# Designing a minibinder against a putative phosphoesterase

The target is a putative phosphoesterase or phosphohydrolase from Sphingomonadaceae, and the sequence shown may be one domain of it.

Target sequence: MAIHFVADLNFDGNSVRHAHPHGFDHIREMGRRICEVWRARVAADDTVWILGNVGNPVHLAGLPGTKHLVRGTSDPQAWNCLTTRRYASVCDRRVLETPEGTFFLTNDPAAAPEDMRVLHGSARAGWSHPDHVCVSVDRTGWGPISLESILGGSMDVRQAA

Starting binder, 84 residues: MKVSKETLKEVKKLVKKVVKRLFKEYEKSGETKEQLRRKVYKEVKELVKKYVKENGLEIHEEEIAQEALIFAFSFLFKLRKKAQ

The site on the target combines strand residues R94, V95, E97, G101, T102 and F104 with loop residues R93 and A111 through R117. The binder faces it with helices 2 and 3.

All structures and outcomes here come from computational prediction, and none is measured at the bench. Every substitution is in the binder, and each mutant is built from and compared with the current lead, initially the starting binder.

## 1. Q66K + I70A

On helix 3, Q66 rests against target R94 and hydrogen-bonds to the V95 backbone, while I70 covers target R93 and F104. What happens with lysine and alanine in their places?

Result: The mutant comes out far behind in the prediction, with no reliable placement on the target. Lysine may be repelled by the target's arginines, and alanine probably leaves F104 uncovered.

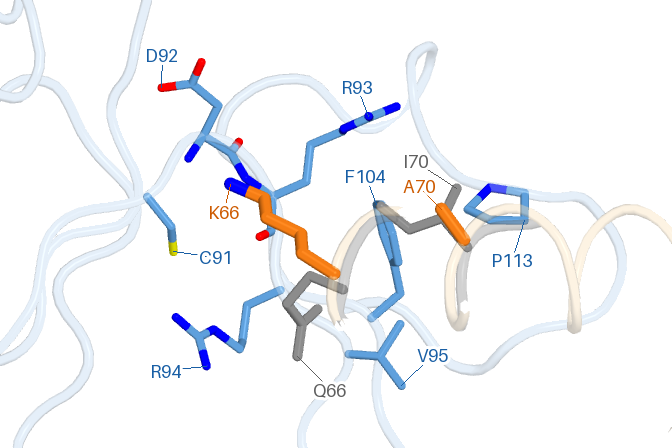
Q66K + I70A laid onto the earlier design's pose, with old side chains gray, new ones orange and target residues, including R93, R94, V95 and F104, blue. These views use one predicted model apiece and draw its polar contacts as dashes; the text follows the consensus of the predictions, so the two can differ.

## 2. R38K + L69M

R38 on helix 2 forms a salt bridge with target E97 and hydrogen-bonds to the T98 and P99 backbone. L69 on helix 3 sits against target V95. How do two conservative substitutions fare?

Result: They land far behind in the prediction. K38 only grazes the target, while M69 still meets V95. Lysine keeps the charge but may lack the right hydrogen-bonding geometry, and flexible methionine may fit less snugly.

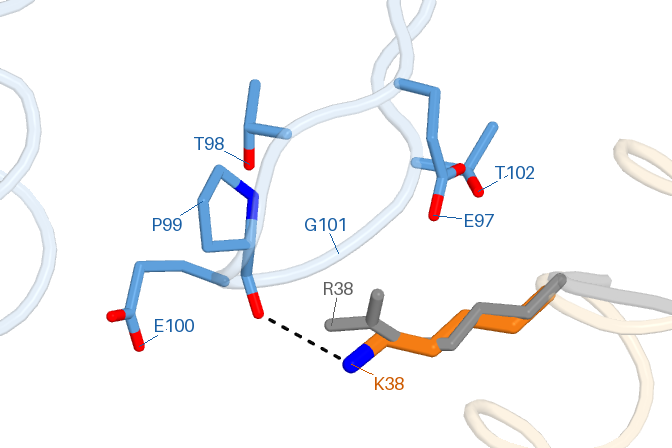
R38K beside target residues E97 through T102.

## 3. E34R + E67R

E34 on helix 2 pairs with target R117 and hydrogen-bonds to the T102 backbone. E67 on helix 3 pairs with target R93. What does reversing both charges do?

Result: The prediction puts this mutant behind. R34 leans on target E100 but lies close to the positive R117, and R67 has no lasting contact. Facing arginines with like charges is a plausible cost.

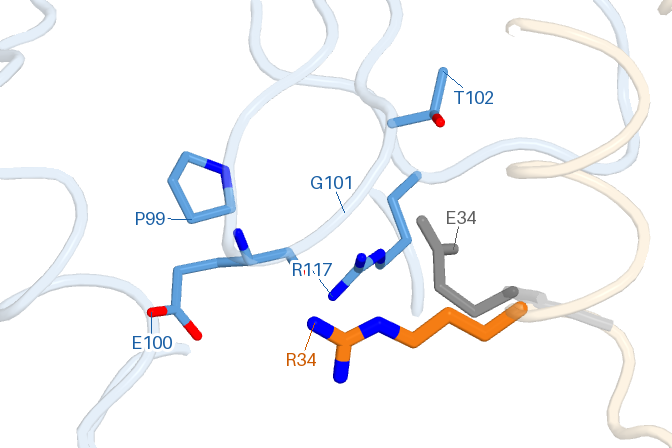
E34R near target E100, T102 and R117.

## 4. E62Q + F77L

On helix 3, E62 lies along target R94 and forms a salt bridge with it, while F77 rests on target E114 and D115. How do a neutral amide and a smaller hydrophobic residue compare?

Result: This pair comes out far behind in the prediction. Q62 hardly reaches R94, whereas L77 keeps both loop contacts. Binder K81 gains a salt bridge to target E114, and binder K33 loses one to D115. The missing charge at 62 may matter, though its effect is not isolated.

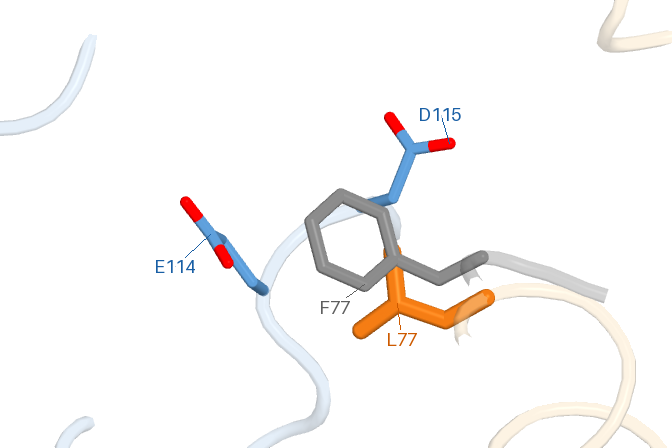
F77L next to target E114 and D115.

## 5. E62Y + L69D

Tyrosine replaces E62, the partner of target R94, and aspartate replaces L69, which touches target V95. Where does this helix 3 mutant stand?

Result: It falls far behind in the prediction, and its position on the target is uncertain. Removing a salt bridge while pressing a charge against nonpolar valine probably disrupts the fit.

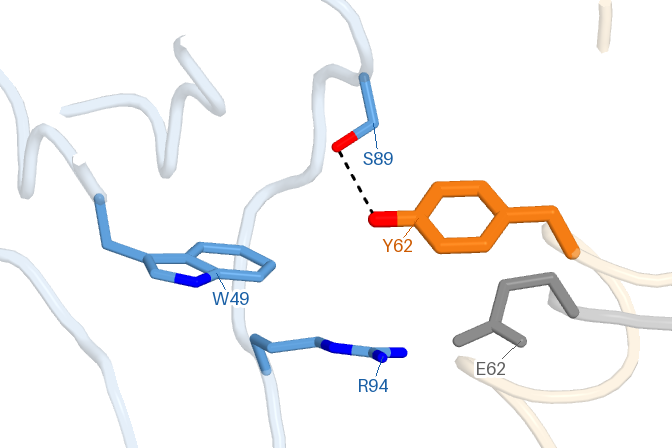
E62Y with target W49, S89 and R94.

## 6. R37N + L69I

R37 on helix 2 engages target D115 through a salt bridge and a backbone hydrogen bond, and L69 contacts target V95. What follows from shortening the first and moving the branch point of the second?

Result: The mutant ends up behind in the prediction. N37 only brushes target T102. I69 stays on V95, but binder F73 loses its contact there. Asparagine seems too short to reach D115, and isoleucine may disturb nearby packing.

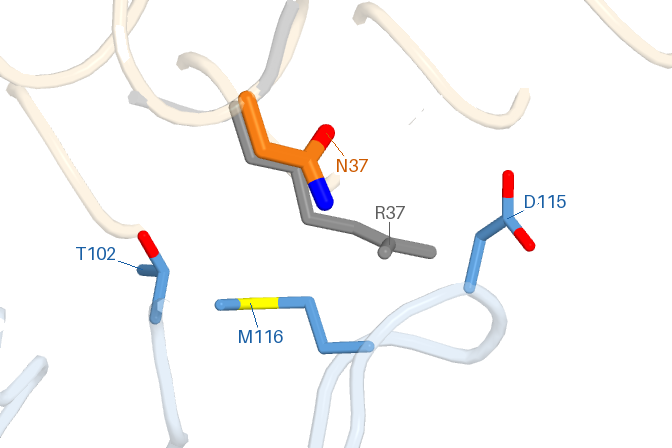
R37N with target T102, D115 and M116.

## 7. E67Q + L69T

On helix 3, E67 pairs with target R93 and L69 lies against target V95. What if both become uncharged polar residues?

Result: In the prediction, they come out far behind. Q67 has no stable partner, T69 still touches V95, and binder K33, R38 and E62 each lose an interaction. The missing charge pair and the thinner nonpolar cover on valine could both contribute.

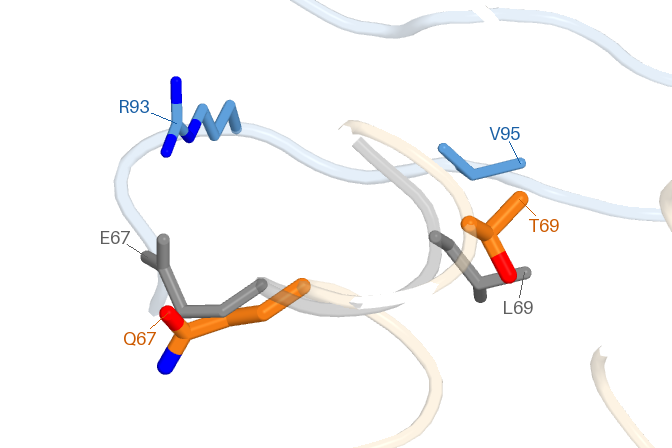
E67Q + L69T facing target R93 and V95.

## 8. R38H + F77G

R38 on helix 2 reaches target E97 and the T98 and P99 backbone, and F77 on helix 3 lies over target E114 and D115. What do histidine and glycine do here?

Result: The mutant comes out ahead in the prediction and becomes the current lead, so both substitutions carry forward. H38 hydrogen-bonds to E97, and G77 scarcely meets D115. Binder F73 now reaches target P113 and binder R80 settles against D115, although K33 loses its salt bridge and E62 its packing. Removing the ring may let helix 3 sit differently against the loop, but neither substitution can take sole credit.

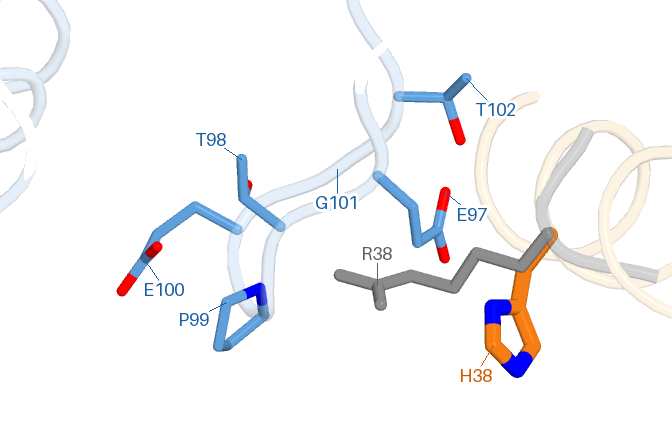
R38H alongside target E97 through T102.

## 9. H38R + R80L

H38 hydrogen-bonds to target E97, while R80 on helix 3 both rests on target D115 and pairs with its charge. What comes of restoring arginine at 38 and placing leucine at 80?

Result: The prediction has it about level with the current lead, which stays. R38 recovers its original contacts, L80 lies against D115, and binder K33 regains its salt bridge there. These gains may offset the lost charge at 80.

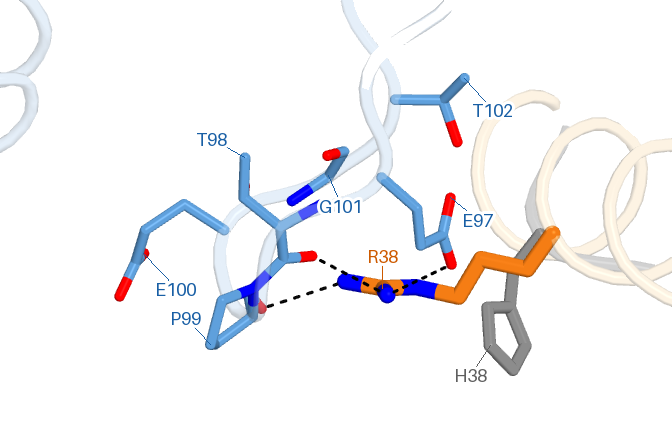
H38R near target E97, T98 and P99.

## 10. Y41L + K81Q

Y41 on helix 2 spans target V95 and E97, and K81 near the binder's C-terminus pairs with target E114. How do leucine and glutamine fare?

Result: They put the mutant far behind in the prediction. L41 contacts target T102 instead, while Q81 holds a hydrogen bond to E114. Binder H38 loses E97 and F73 loses V95, although K45 and Q66 gain contacts with those target residues. The tyrosine ring may help organize this part of the interface.

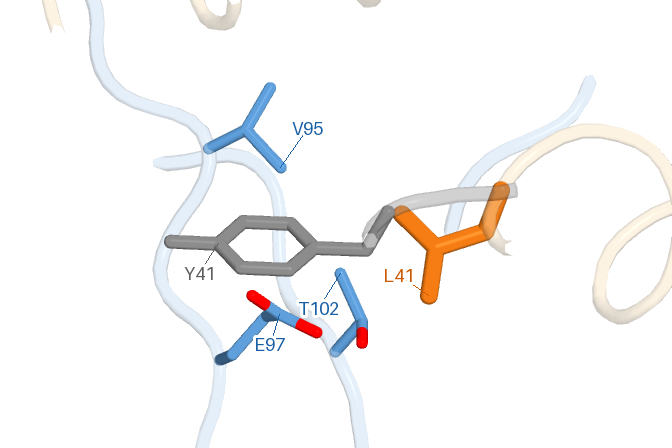
Y41L among target V95, E97 and T102.

## 11. Y41H + L69V

Binder Y41 and L69 meet target V95 from different helices, and Y41 also covers target E97. What is the effect of a smaller ring and a shorter branched chain?

Result: The combination finishes far behind in the prediction. H41 retains E97 but not V95, while V69 still touches V95. Both substitutions probably reduce the nonpolar surface around that valine.

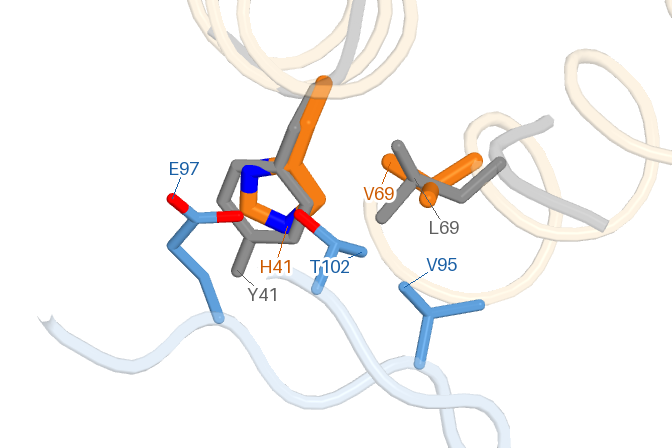
Y41H + L69V with target V95, E97 and T102.

## 12. R37Y + L76T

In the current lead, R37 on helix 2 hydrogen-bonds to the backbone of target D115, and L76 on helix 3 has no regular target contact. What do tyrosine and threonine bring?

Result: The prediction places them far behind. Y37 keeps the backbone bond and adds further contact with D115, while T76 remains unengaged. Binder E34 loses its bond to target T102, and F73 loses target P113. The new contacts do not explain the drop; threonine, a poorer helix former, may unsettle the binder itself.

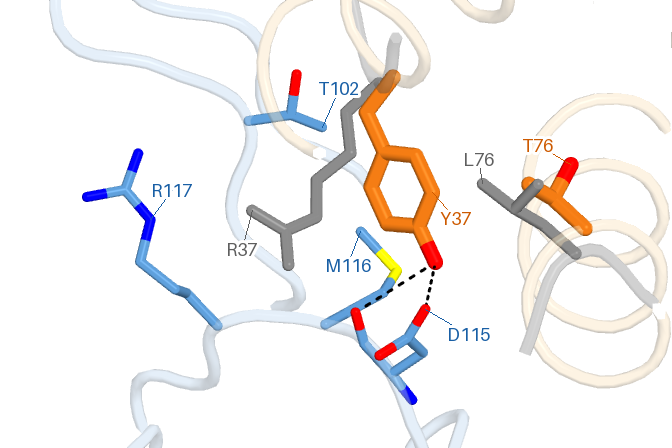
R37Y + L76T with target T102, D115, M116 and R117.

## 13. G77M + R80L

On helix 3, G77 skims target D115, and R80 lies against it in a salt bridge. How does the design respond to hydrophobic side chains at both positions?

Result: It comes out far behind in the prediction. M77 contacts D115, L80 loses touch, and binder E34 and R37 give up their polar links to the target. Since L80 is tolerated in mutant 9, methionine or this particular combination may shift the binder.

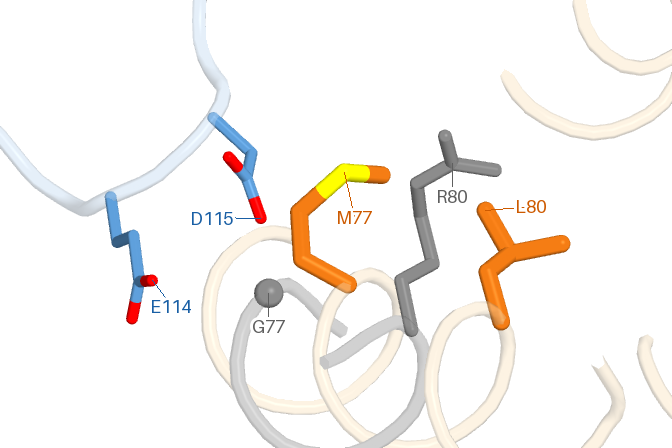
G77M + R80L beside target E114 and D115.

## 14. K13E + S74F

K13 on helix 1 has no consistent target contact, and S74 on helix 3 just brushes target P113. What happens with a reversed charge at one and an aromatic ring at the other?

Result: This mutant comes out far ahead in the prediction and becomes the current lead, keeping both substitutions. F74 nestles against target F104, A112 and P113, and binder R37 gains contact with target M116. E13 remains unengaged. Covering that nonpolar patch is the likelier explanation, although S74F is not tested alone.

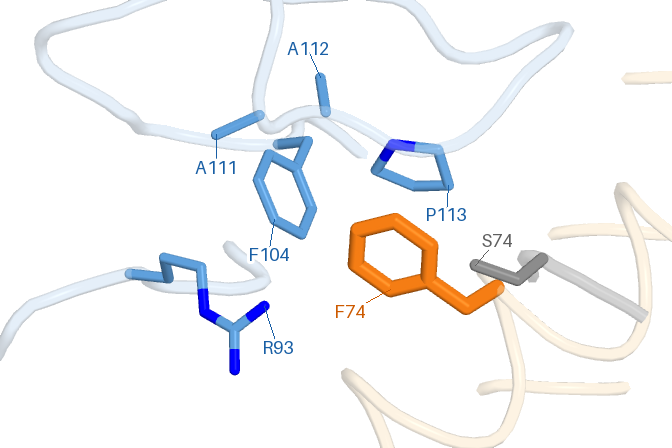
S74F with target R93, F104, A111, A112 and P113.

## 15. E34A + G77Y

E34 on helix 2 links to target R117 and the T102 backbone, while G77 on helix 3 now grazes target E114. What if the first shrinks and the second grows?

Result: The two designs are roughly even in the prediction, so the current lead stays. A34 gives up both links, while Y77 covers target P113, E114 and D115 and hydrogen-bonds to E114. The gain may balance the loss, or both changes may matter little.

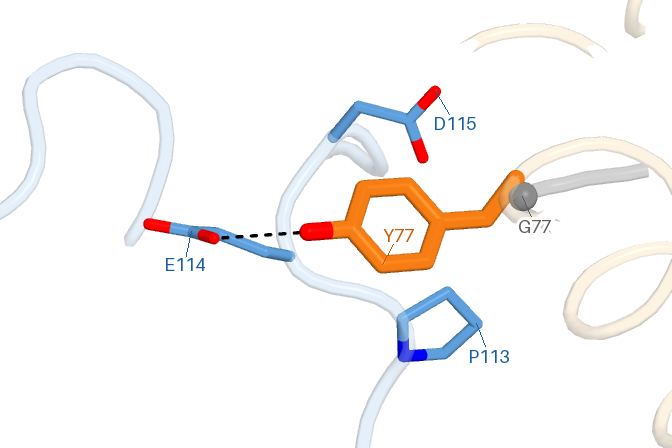
G77Y near target P113, E114 and D115.

## 16. R37L + F73W

R37 on helix 2 bonds to the backbone of target D115 and rests on M116. F73 on helix 3 sits among target V95, T102, P113 and M116. How do leucine and a larger ring compare?

Result: Together they fall far behind in the prediction. L37 keeps M116 but loses the hydrogen bond, which binder K33 now supplies. W73 touches the same residues as before. Contacts alone leave the drop unexplained, though tryptophan may crowd the space.

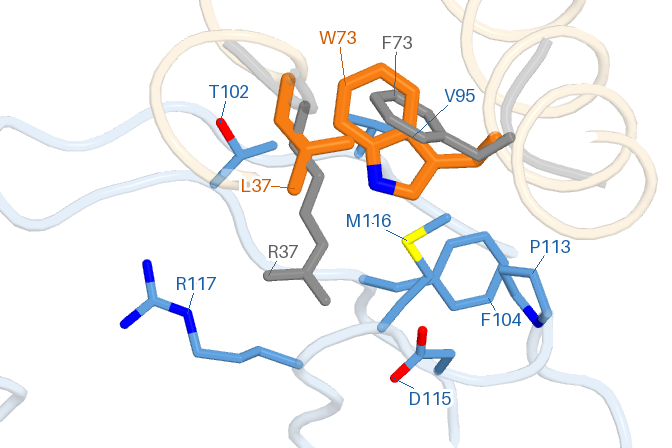
R37L + F73W amid target V95, T102, P113, D115 and M116.

## 17. E62A + F74W

On helix 3, E62 pairs with target R94, and F74 covers target F104, A112 and P113. Where do alanine and tryptophan leave the design?

Result: They leave it far behind in the prediction. A62 has no lasting contact, and W74 only skims P113. The larger ring apparently cannot settle on the patch, and the lost salt bridge may add to the cost.

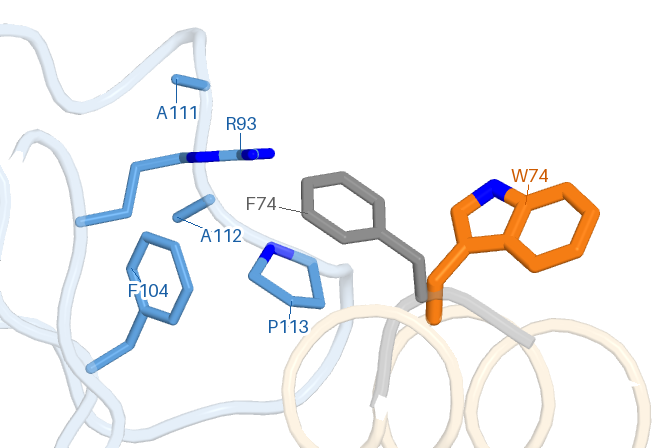
F74W with target R93, F104 and A111 through P113.

## 18. F73V + F74M

On helix 3, F73 contacts target V95, T102, P113 and M116, and F74 contacts target F104, A112 and P113. What happens when both stay hydrophobic but are no longer aromatic?

Result: The mutant comes out far behind in the prediction. V73 keeps only P113 and M116, M74 keeps only P113, and binder E34 loses its polar links. New contacts from binder Y41 and K45 apparently cannot replace the broad coverage of the rings.

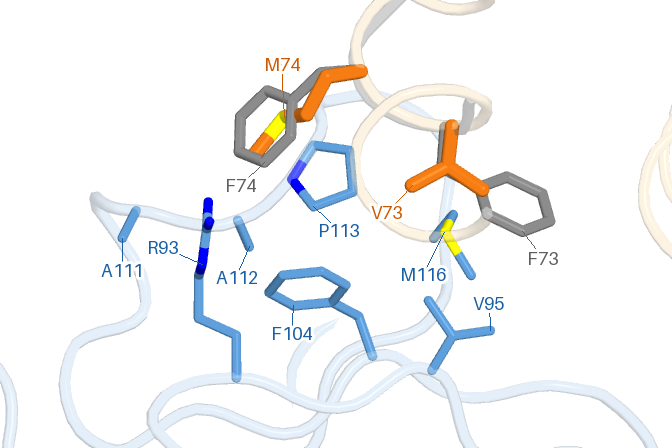
F73V + F74M facing target V95, F104, A112, P113 and M116.

## The final design

Mutant 14 is the best overall and comes out far ahead of the starting binder in the prediction, with a confidently modelled interface. It carries K13E + R38H + S74F + F77G.

Final sequence: MKVSKETLKEVKELVKKVVKRLFKEYEKSGETKEQLRHKVYKEVKELVKKYVKENGLEIHEEEIAQEALIFAFFFLGKLRKKAQ

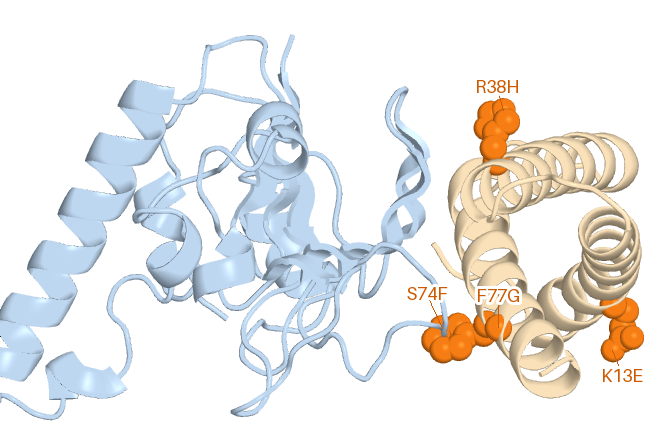
The whole final complex, with the target pale blue, the binder pale orange and side chains that differ from the start as orange spheres.

## What this target wants from a binder

The predictions favor a closely fitted nonpolar center. Binder Y41, L69 and F73 surround target V95, while I70 and F74 cover target F104, and both phenylalanines reach target P113. Every mutant that alters one of these residues falls behind, including those with a larger ring at 73 or 74. Because substitutions come in pairs, preferences at single positions remain inferences.

Around that center, the predictions favor complementary polar groups: an acid at 62 for target R94, glutamine at 66 for the V95 backbone, arginine at 37 for the D115 backbone, and histidine or arginine at 38 for E97. Binder E34 and R80 also meet opposite charges, but each can be replaced alongside a suitable second substitution. Position 77 follows no simple size rule, since glycine and tyrosine both appear in designs that fare well.

The predictions argue against positive charges facing the target's arginines, polar residues at 69, removing the acid at 62, and shrinking or enlarging the central aromatic side chains.